# Side-chain swaps in a minibinder against a Burkholderia ParB-like nuclease family protein

The target, a ParB-like nuclease family protein from Burkholderia: MNEARGTAALRLSRRIILLPPARLRPTEAFIEARVREVSLEIEAAGYWRHPVWVERTSGVIMDGHHRREFALRRGYARVPCLMLDYSQVVLESRRPELDLGPIDVILRGLTRSPYPAKTTRHRLRDDDTFDCRVSLVQLRDGPASDNVHGMPAATDQ

The starting design, a minibinder of 92 residues: MEGLSPEEREQRRALEALEEIIDEAYRGEEMIFRLASSLLDKAAAVAMEEGGEAGREFLKRVIRRVFKLQRIRAELSKLGFEALKAMEEVEQ

Co-folded model of the target and the binder:
Amino acid sequence: MNEARGTAALRLSRRIILLPPARLRPTEAFIEARVREVSLEIEAAGYWRHPVWVERTSGVIMDGHHRREFALRRGYARVPCLMLDYSQVVLESRRPELDLGPIDVILRGLTRSPYPAKTTRHRLRDDDTFDCRVSLVQLRDGPASDNVHGMPAATDQ
Amino acid sequence: MEGLSPEEREQRRALEALEEIIDEAYRGEEMIFRLASSLLDKAAAVAMEEGGEAGREFLKRVIRRVFKLQRIRAELSKLGFEALKAMEEVEQ
């Protein structure tokens, strides 16, 4: 009973959604060499293993800037996103002179004024790791007929 | 499927109902994400036009309000999940 309730609640709070990479808001500059590294890793594997961590309301990236850039450059229609809120995440500054909180990170994404590379670090509070196995073929196809849970068919707002 | 007892078939129907409710909650989250994204884009545009400290403070206020809505949505999903759990117990 408690296990079934806990499992369903985890599914609702940590669901992976396939979103267009253009809907994600970078909050930190990417490093060109790292984009190349993640591109090689993903293409060699043939599937996407590490979802982009996304703040579920704003669409700002908590982790995965280089993987988003890879998807943009290769023209993938979607990327796997782990939808989170800051109650699930510990935010740390990698720069000791900066005292930053979640609202500061969100502001950078919304105003298109990302931090320099290697400024933030996000970690899950429960020390869990969430991997996926989403084929690159699935990520290349358009979303109109591909109903990943919660993704509306190509209906305009 | 074939060979399931009446109790196993009833249990399977209950689990399928749970999956439908979870899927609907998932779609609700996606709809709110799309609405929030559009609202935040408009708010950011206004904030950038205003500029300076006033623009940043306006945008922070909008962010806090949008996040309050998301928190309310999360609580509603939790309540729906608890109601579904109670329905499973009655059906048992």

The binder lays two helices across the target. The site includes an N-terminal helix bearing Arg5, Ala8 and Leu12, a polar stretch from Glu55 to Ser58, a loop residue at Arg25, and a hydrophobic helical face made of Ile103, Ile106, Leu107 and Leu110.

All structures and binding outcomes here are computed predictions, not measurements. Each variant makes one swap in the incumbent, the best design so far, and is compared with it.

## 1. Arg27Asn

Binder Arg27, in helix 1, has no lasting contact with the target. Is Arg27Asn likely to make the binder stickier?

No, predicted binding is about the same. Asn27 finds no steady partner either, which probably explains why losing the charge matters so little. The starting design remains the incumbent.

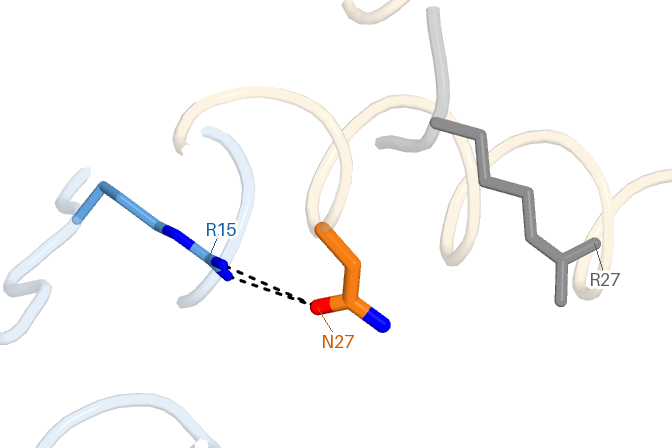
Arg27Asn near target Arg15, with the old binder overlaid on the new pose, the old side chain gray, the new one orange and target residues blue. Each close-up shows one of several predicted models, with close polar atoms joined by dashes; the discussion ignores those that don't recur across predictions.

## 2. Glu89Ile

Near the end of helix 2, binder Glu89 rests against target Met1. Is the Glu89Ile variant a stronger binder than the incumbent, or a weaker one?

Neither; it is predicted to bind about equally well. Ile89 only grazes target Arg5, so the contact with the target's first residue appears dispensable.

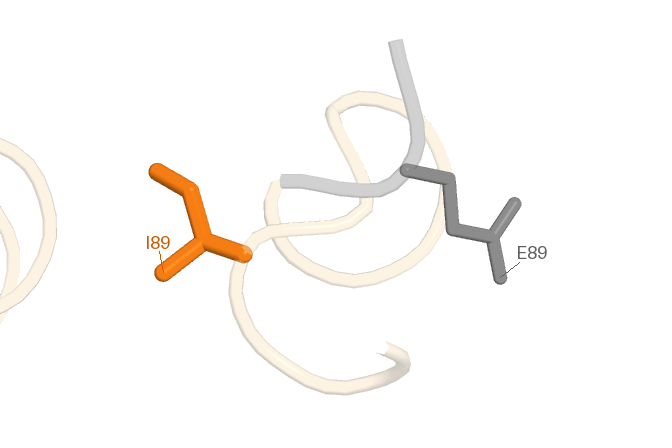
Glu89Ile, with the old binder overlaid on the new pose and no target residue near enough to draw.

## 3. Arg34Val

Binder Arg34, in helix 1, lies against target Arg23, bringing two positive charges together. Would you regret ordering Arg34Val?

Not really; modelled binding is essentially unchanged. Val34 makes only glancing contact with that arginine, and relief from repulsion may offset the lost packing. The swap is not kept.

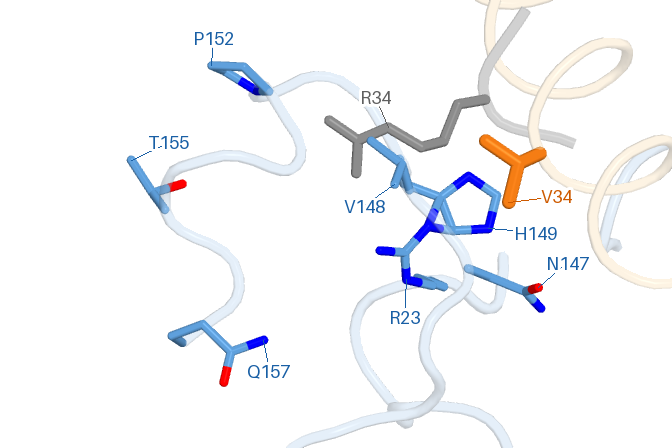
Arg34Val with target Arg23 and C-terminal residues including Asn147, Val148 and His149.

## 4. Ala36Gly

Binder Ala36, in helix 1, just brushes target Thr57. Is Ala36Gly predicted to strengthen or weaken binding?

It is predicted to strengthen it, and this variant becomes the incumbent. Gly36 also just brushes the threonine, but the binder shifts. Binder Ser37 gains a backbone-to-backbone hydrogen bond with target Thr57 and binder Glu29 meets target Met83, while binder Gln70 leaves target Arg56 and Thr57. Removing a methyl group may let the two backbones draw closer.

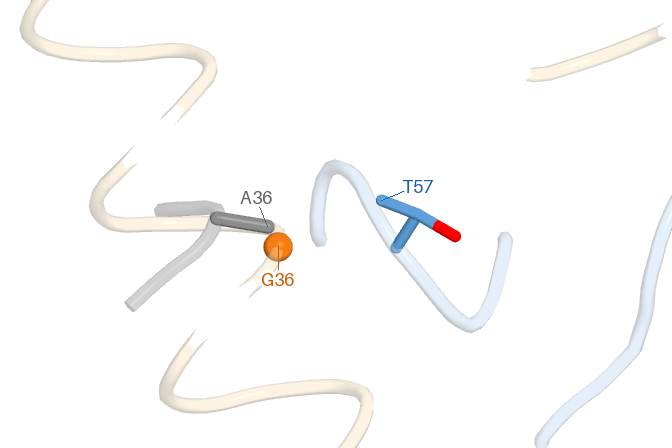
Ala36Gly beside target Thr57.

## 5. Glu29Met

Binder Glu29, in helix 1, forms a salt bridge with target Arg56 and sits against target Ile17 and Met83. Is Glu29Met a gain-of-affinity swap?

Yes, predicted affinity improves greatly, and Met29 joins Gly36 in the incumbent. The methionine itself merely skims target Leu12. In a shifted pose, binder Phe33 moves from target Leu19 and Arg23 onto Arg56 and Thr57, binder Ser37 gains a hydrogen bond to the target's Thr57 backbone, and binder Glu19 loses its salt bridge to target Arg11. The benefit probably comes from this reseating, since the methionine's own contact explains little.

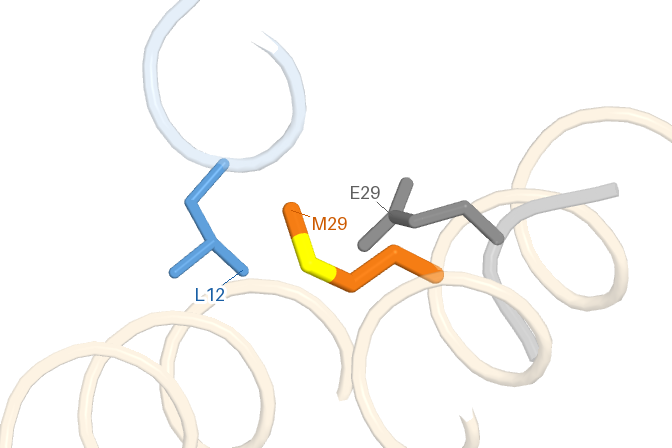
Glu29Met near target Leu12, with the old binder overlaid on the new pose.

## 6. Glu91Trp

At the tip of helix 2, binder Glu91 makes a salt bridge with target Arg5. Is Glu91Trp likely to make the binder stickier?

No, its predicted grip is much the same, and the incumbent stays. Trp91 lies against target Met1 and Arg5, so its broad ring may compensate for the lost charge pair. Elsewhere, binder Gln70 gains a hydrogen bond to target Glu55 as binder Ser37 loses one to target Thr57.

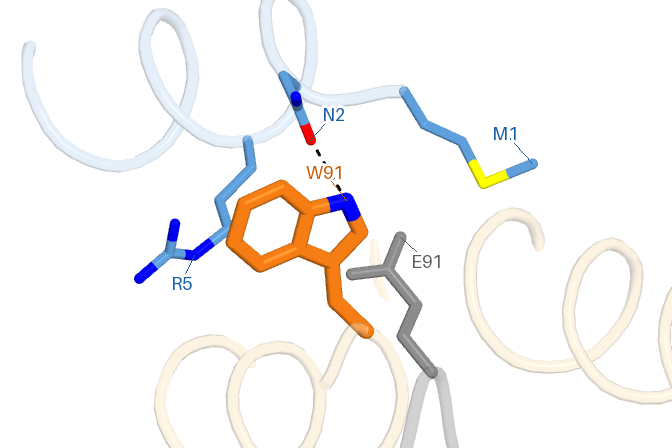
Glu91Trp with target Met1, Asn2 and Arg5.

## 7. Asp41Thr

Binder Asp41, in helix 1, pairs its charge with target Arg25. Which better describes the Asp41Thr variant, a stronger binder or a weaker one?

Neither; the two designs are computed to bind comparably, and Asp41 stays. Thr41 hardly reaches the arginine, while binder Gln70 again bonds to target Glu55. The salt bridge may be worth little overall, as is common when water competes for both charges.

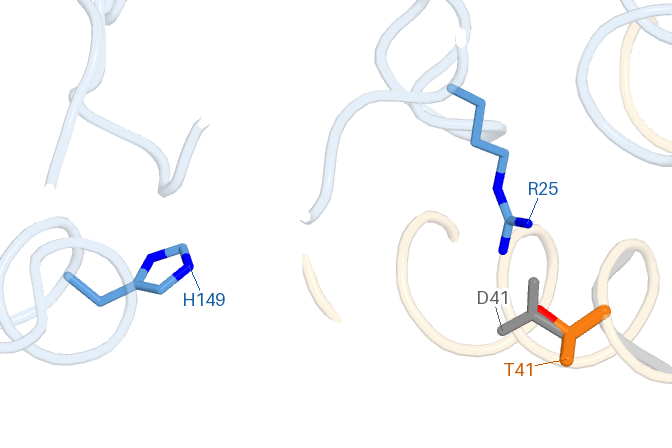
Asp41Thr with target Arg25 and His149.

## 8. Arg73Lys

Binder Arg73, in helix 2, presses against target Arg56 despite their like charges. Is Arg73Lys a swap you would regret ordering?

Probably; predicted binding gets worse. Lys73 keeps a positive charge near that arginine but no longer packs against it. Contacts from binder Val66 to target Thr57 and binder Phe81 to target Ser13 also disappear. The flat ends of two arginines can stack, so lysine may retain the repulsion without the compensating contact.

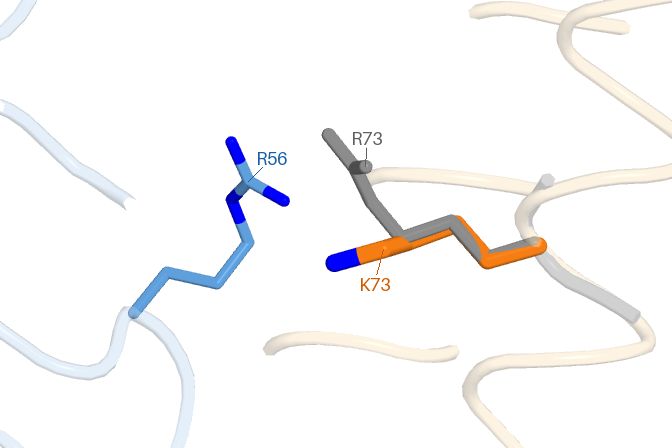
Arg73Lys beside target Arg56.

## 9. Arg73Tyr

The incumbent still holds its Arg73 against target Arg56. Is Arg73Tyr predicted to strengthen or weaken binding?

Neither; predicted binding stays about level. Tyr73 both packs against the target arginine and hydrogen-bonds to it, and binder Met29 settles onto target Leu12. Together with the lysine result, this suggests that a flat group making contact matters more here than charge. The swap is not carried forward.

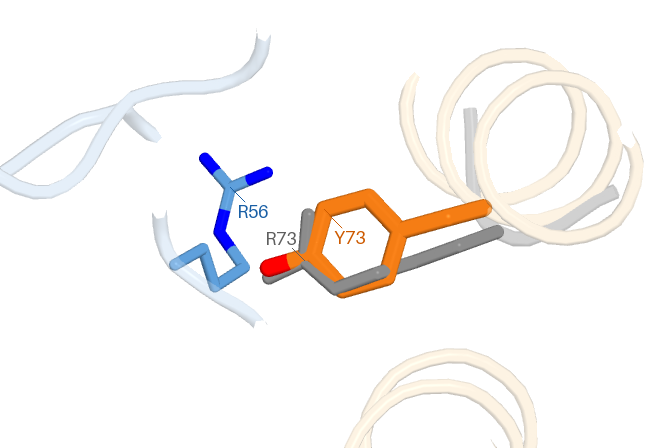
Arg73Tyr beside target Arg56.

## 10. Ile63Trp

Binder Ile63, in helix 2, nestles among target Ile103, Ile106, Leu107 and Leu110. Does Ile63Trp bring a gain in affinity?

No, it reduces predicted affinity. Of those four partners Trp63 keeps only Ile106, reaching instead to target Thr57 and Glu55 and hydrogen-bonding to the latter. The pose shifts, and binder Phe33 leaves target Arg56 and Thr57. The ring seems too bulky for the hydrophobic space that isoleucine fills.

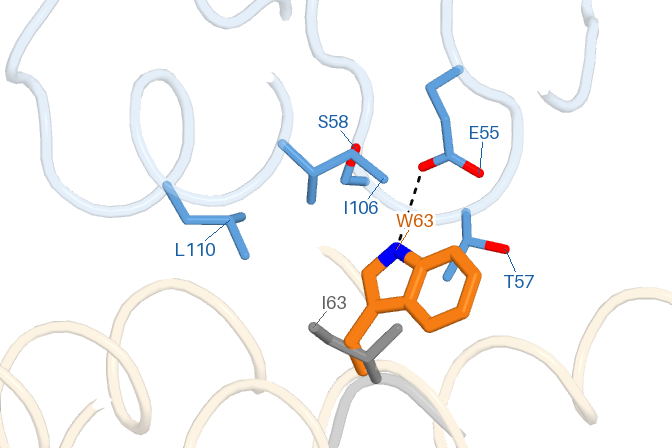
Ile63Trp with target Glu55, Thr57, Ser58, Ile106 and Leu110, the old binder overlaid on the new pose.

## 11. Ala44Trp

Binder Ala44, in helix 1, sets its methyl group against target Leu110. Is Ala44Trp likely to make the binder stickier?

No, it is predicted to be less sticky. Trp44 keeps the leucine contact and adds a hydrogen bond to its backbone, and helix 2 gains contacts too. However, binder Leu40 parts from target Leu110, binder Asp41 from target Arg25, and binder Ser37 loses its hydrogen bond to target Thr57. The extra bulk may disturb the seating of helix 1.

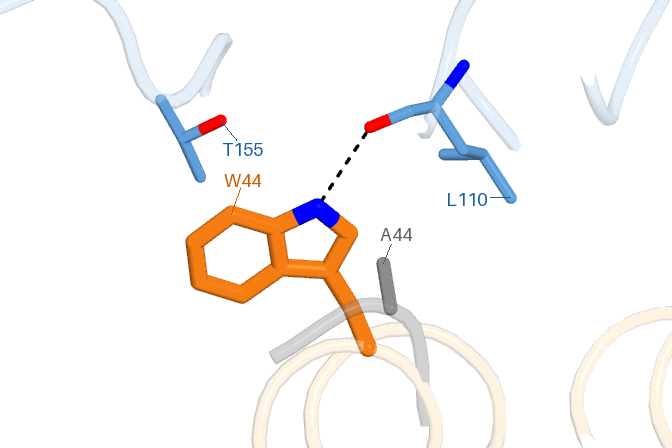
Ala44Trp with target Leu110 and Thr155.

## 12. Leu84Trp

Binder Leu84, late in helix 2, touches target Arg5 and Ala9. Is the Leu84Trp variant stronger than the incumbent, or weaker?

Neither; modelled binding is roughly equivalent, and Leu84 stays. Trp84 has no consistent partner, and as the pose shifts, binder Ile22 and Phe81 lose contact with target Leu12. Binder Gln70 gains its bond to target Glu55, but the contacts do not clearly explain why the losses are tolerated.

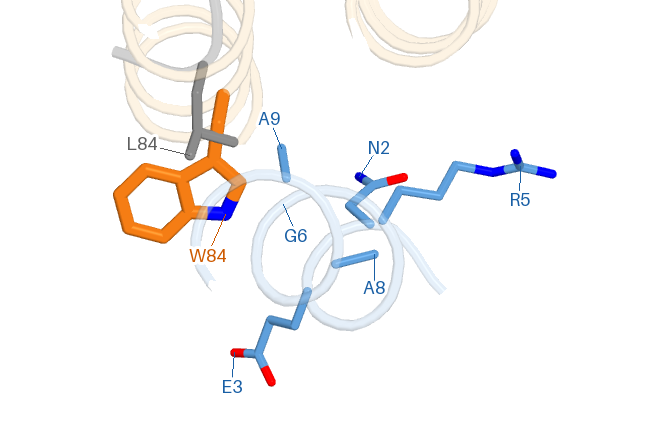
Leu84Trp by the target's N-terminal helix, including Arg5, Ala8 and Ala9.

## 13. Glu91Ile

Binder Glu91 retains its salt bridge to target Arg5 in the incumbent. Would you regret ordering Glu91Ile?

Probably; binding is expected to weaken. Ile91 makes no stable target contact and the pose moves, separating binder Ile22, Asp23 and Arg73 from their packing or pairing with target Leu12, Arg11 and Arg56, respectively. Since tryptophan is tolerated here, the position seems to need some hold on target Arg5, through either charge or packing.

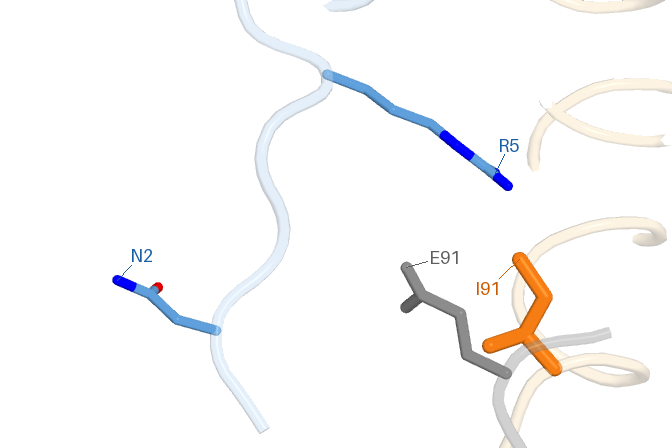
Glu91Ile with target Asn2 and Arg5.

## 14. Leu59Gly

Binder Leu59, in helix 2, leans on target Leu107 and Leu110. Is Leu59Gly predicted to strengthen or weaken binding?

It is predicted to weaken it severely. Gly59 reaches neither leucine, and the binder shifts. New polar contacts, from binder Gln70 to target Glu55 and binder Arg73 to target Asp85, do not make up the difference. Lost hydrophobic packing is the likely cause, and glycine's flexibility may also loosen the helix.

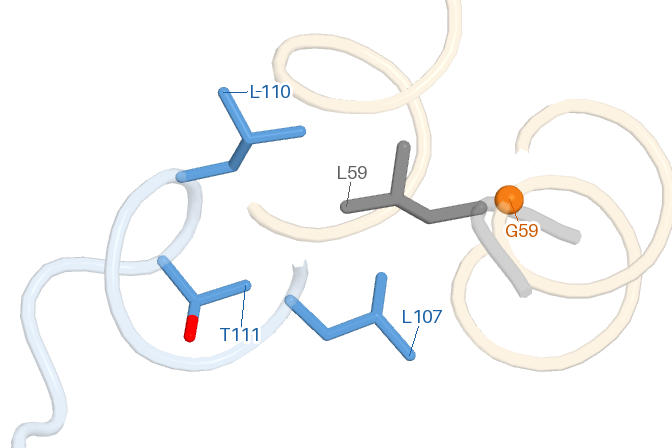
Leu59Gly with target Leu107, Leu110 and Thr111.

## 15. Phe33Asp

Binder Phe33, in helix 1, lies against target Arg56, Thr57 and His149. Is Phe33Asp a gain-of-affinity swap?

Yes, computed affinity improves, and Asp33 enters the incumbent. It keeps only the contact with target Arg56. Binder Gln70 gains a hydrogen bond to target Glu55 and touches target Asp85, while binder Ile63 loses target Leu110. A negative charge may suit the arginine's surroundings, although no salt bridge is seen. The Gln70 bond is an incomplete explanation, since it also appears in variants that fare no better or worse.

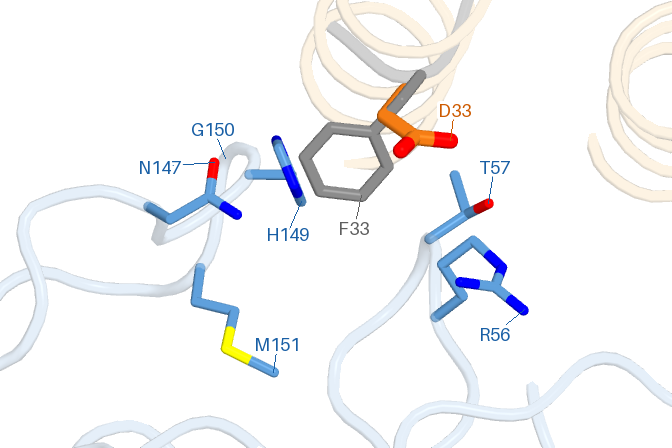
Phe33Asp among target residues including Arg56, Thr57 and His149.

## 16. Glu30Leu

Binder Glu30, in helix 1, has no regular partner on the target. Is Glu30Leu likely to make the binder stickier?

No, predicted binding hardly moves, and Glu30 stays. Leu30 only brushes target His149, probably burying too little surface to matter.

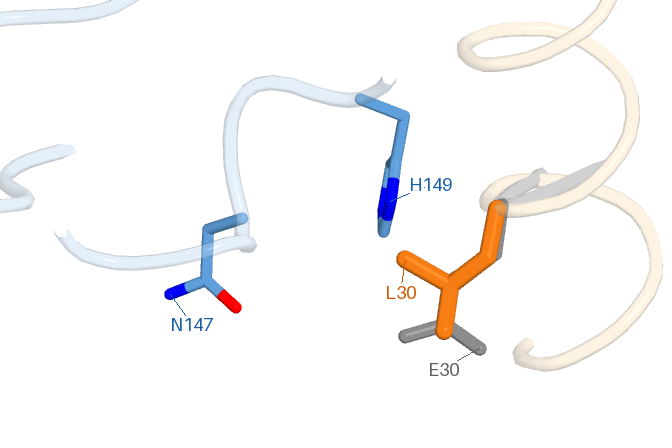
Glu30Leu with target Asn147 and His149.

## What this target wants from a binder

The best design carries Ala36Gly, Glu29Met and Phe33Asp, and is predicted to bind far better than the start, with a confidently modelled interface.

Its sequence: MEGLSPEEREQRRALEALEEIIDEAYRGMEMIDRLGSSLLDKAAAVAMEEGGEAGREFLKRVIRRVFKLQRIRAELSKLGFEALKAMEEVEQ

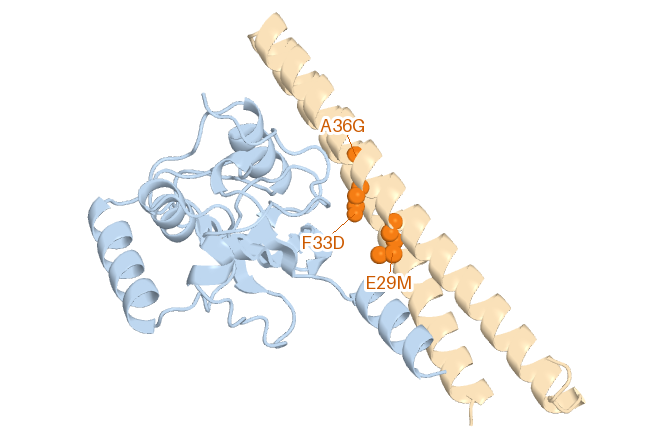
The final complex, with the target pale blue, the binder pale orange and the side chains that differ from the start as orange spheres.

The predictions favor aliphatic side chains of matching size against the target's hydrophobic face from Ile103 to Leu110. Binder Leu59 and Ile63 anchor this patch, alongside Leu40, Phe67 and a small Ala44.

Around target Glu55 to Ser58, they favor a binder with glycine at 36, aspartate at 33 and methionine rather than glutamate at 29, with 29 and 36 apparently acting through the pose. Binder Gln70 supplies hydrogen bonds, and position 73 suits arginine or tyrosine, either of which can lie against target Arg56.

On the target's N-terminal helix, binder Ile22 and Phe81 cover target Leu12, and the predictions favor a side chain at binder position 91 that reaches target Arg5, such as glutamate or tryptophan. Binder positions 27, 30, 34, 41, 84 and 89 each tolerate the one swap tried.

The changes to avoid in the binder, by these predictions, are stripping the side chain from 59, crowding 44 or 63 with tryptophan, and giving up contact with the target's arginines through lysine at 73 or isoleucine at 91.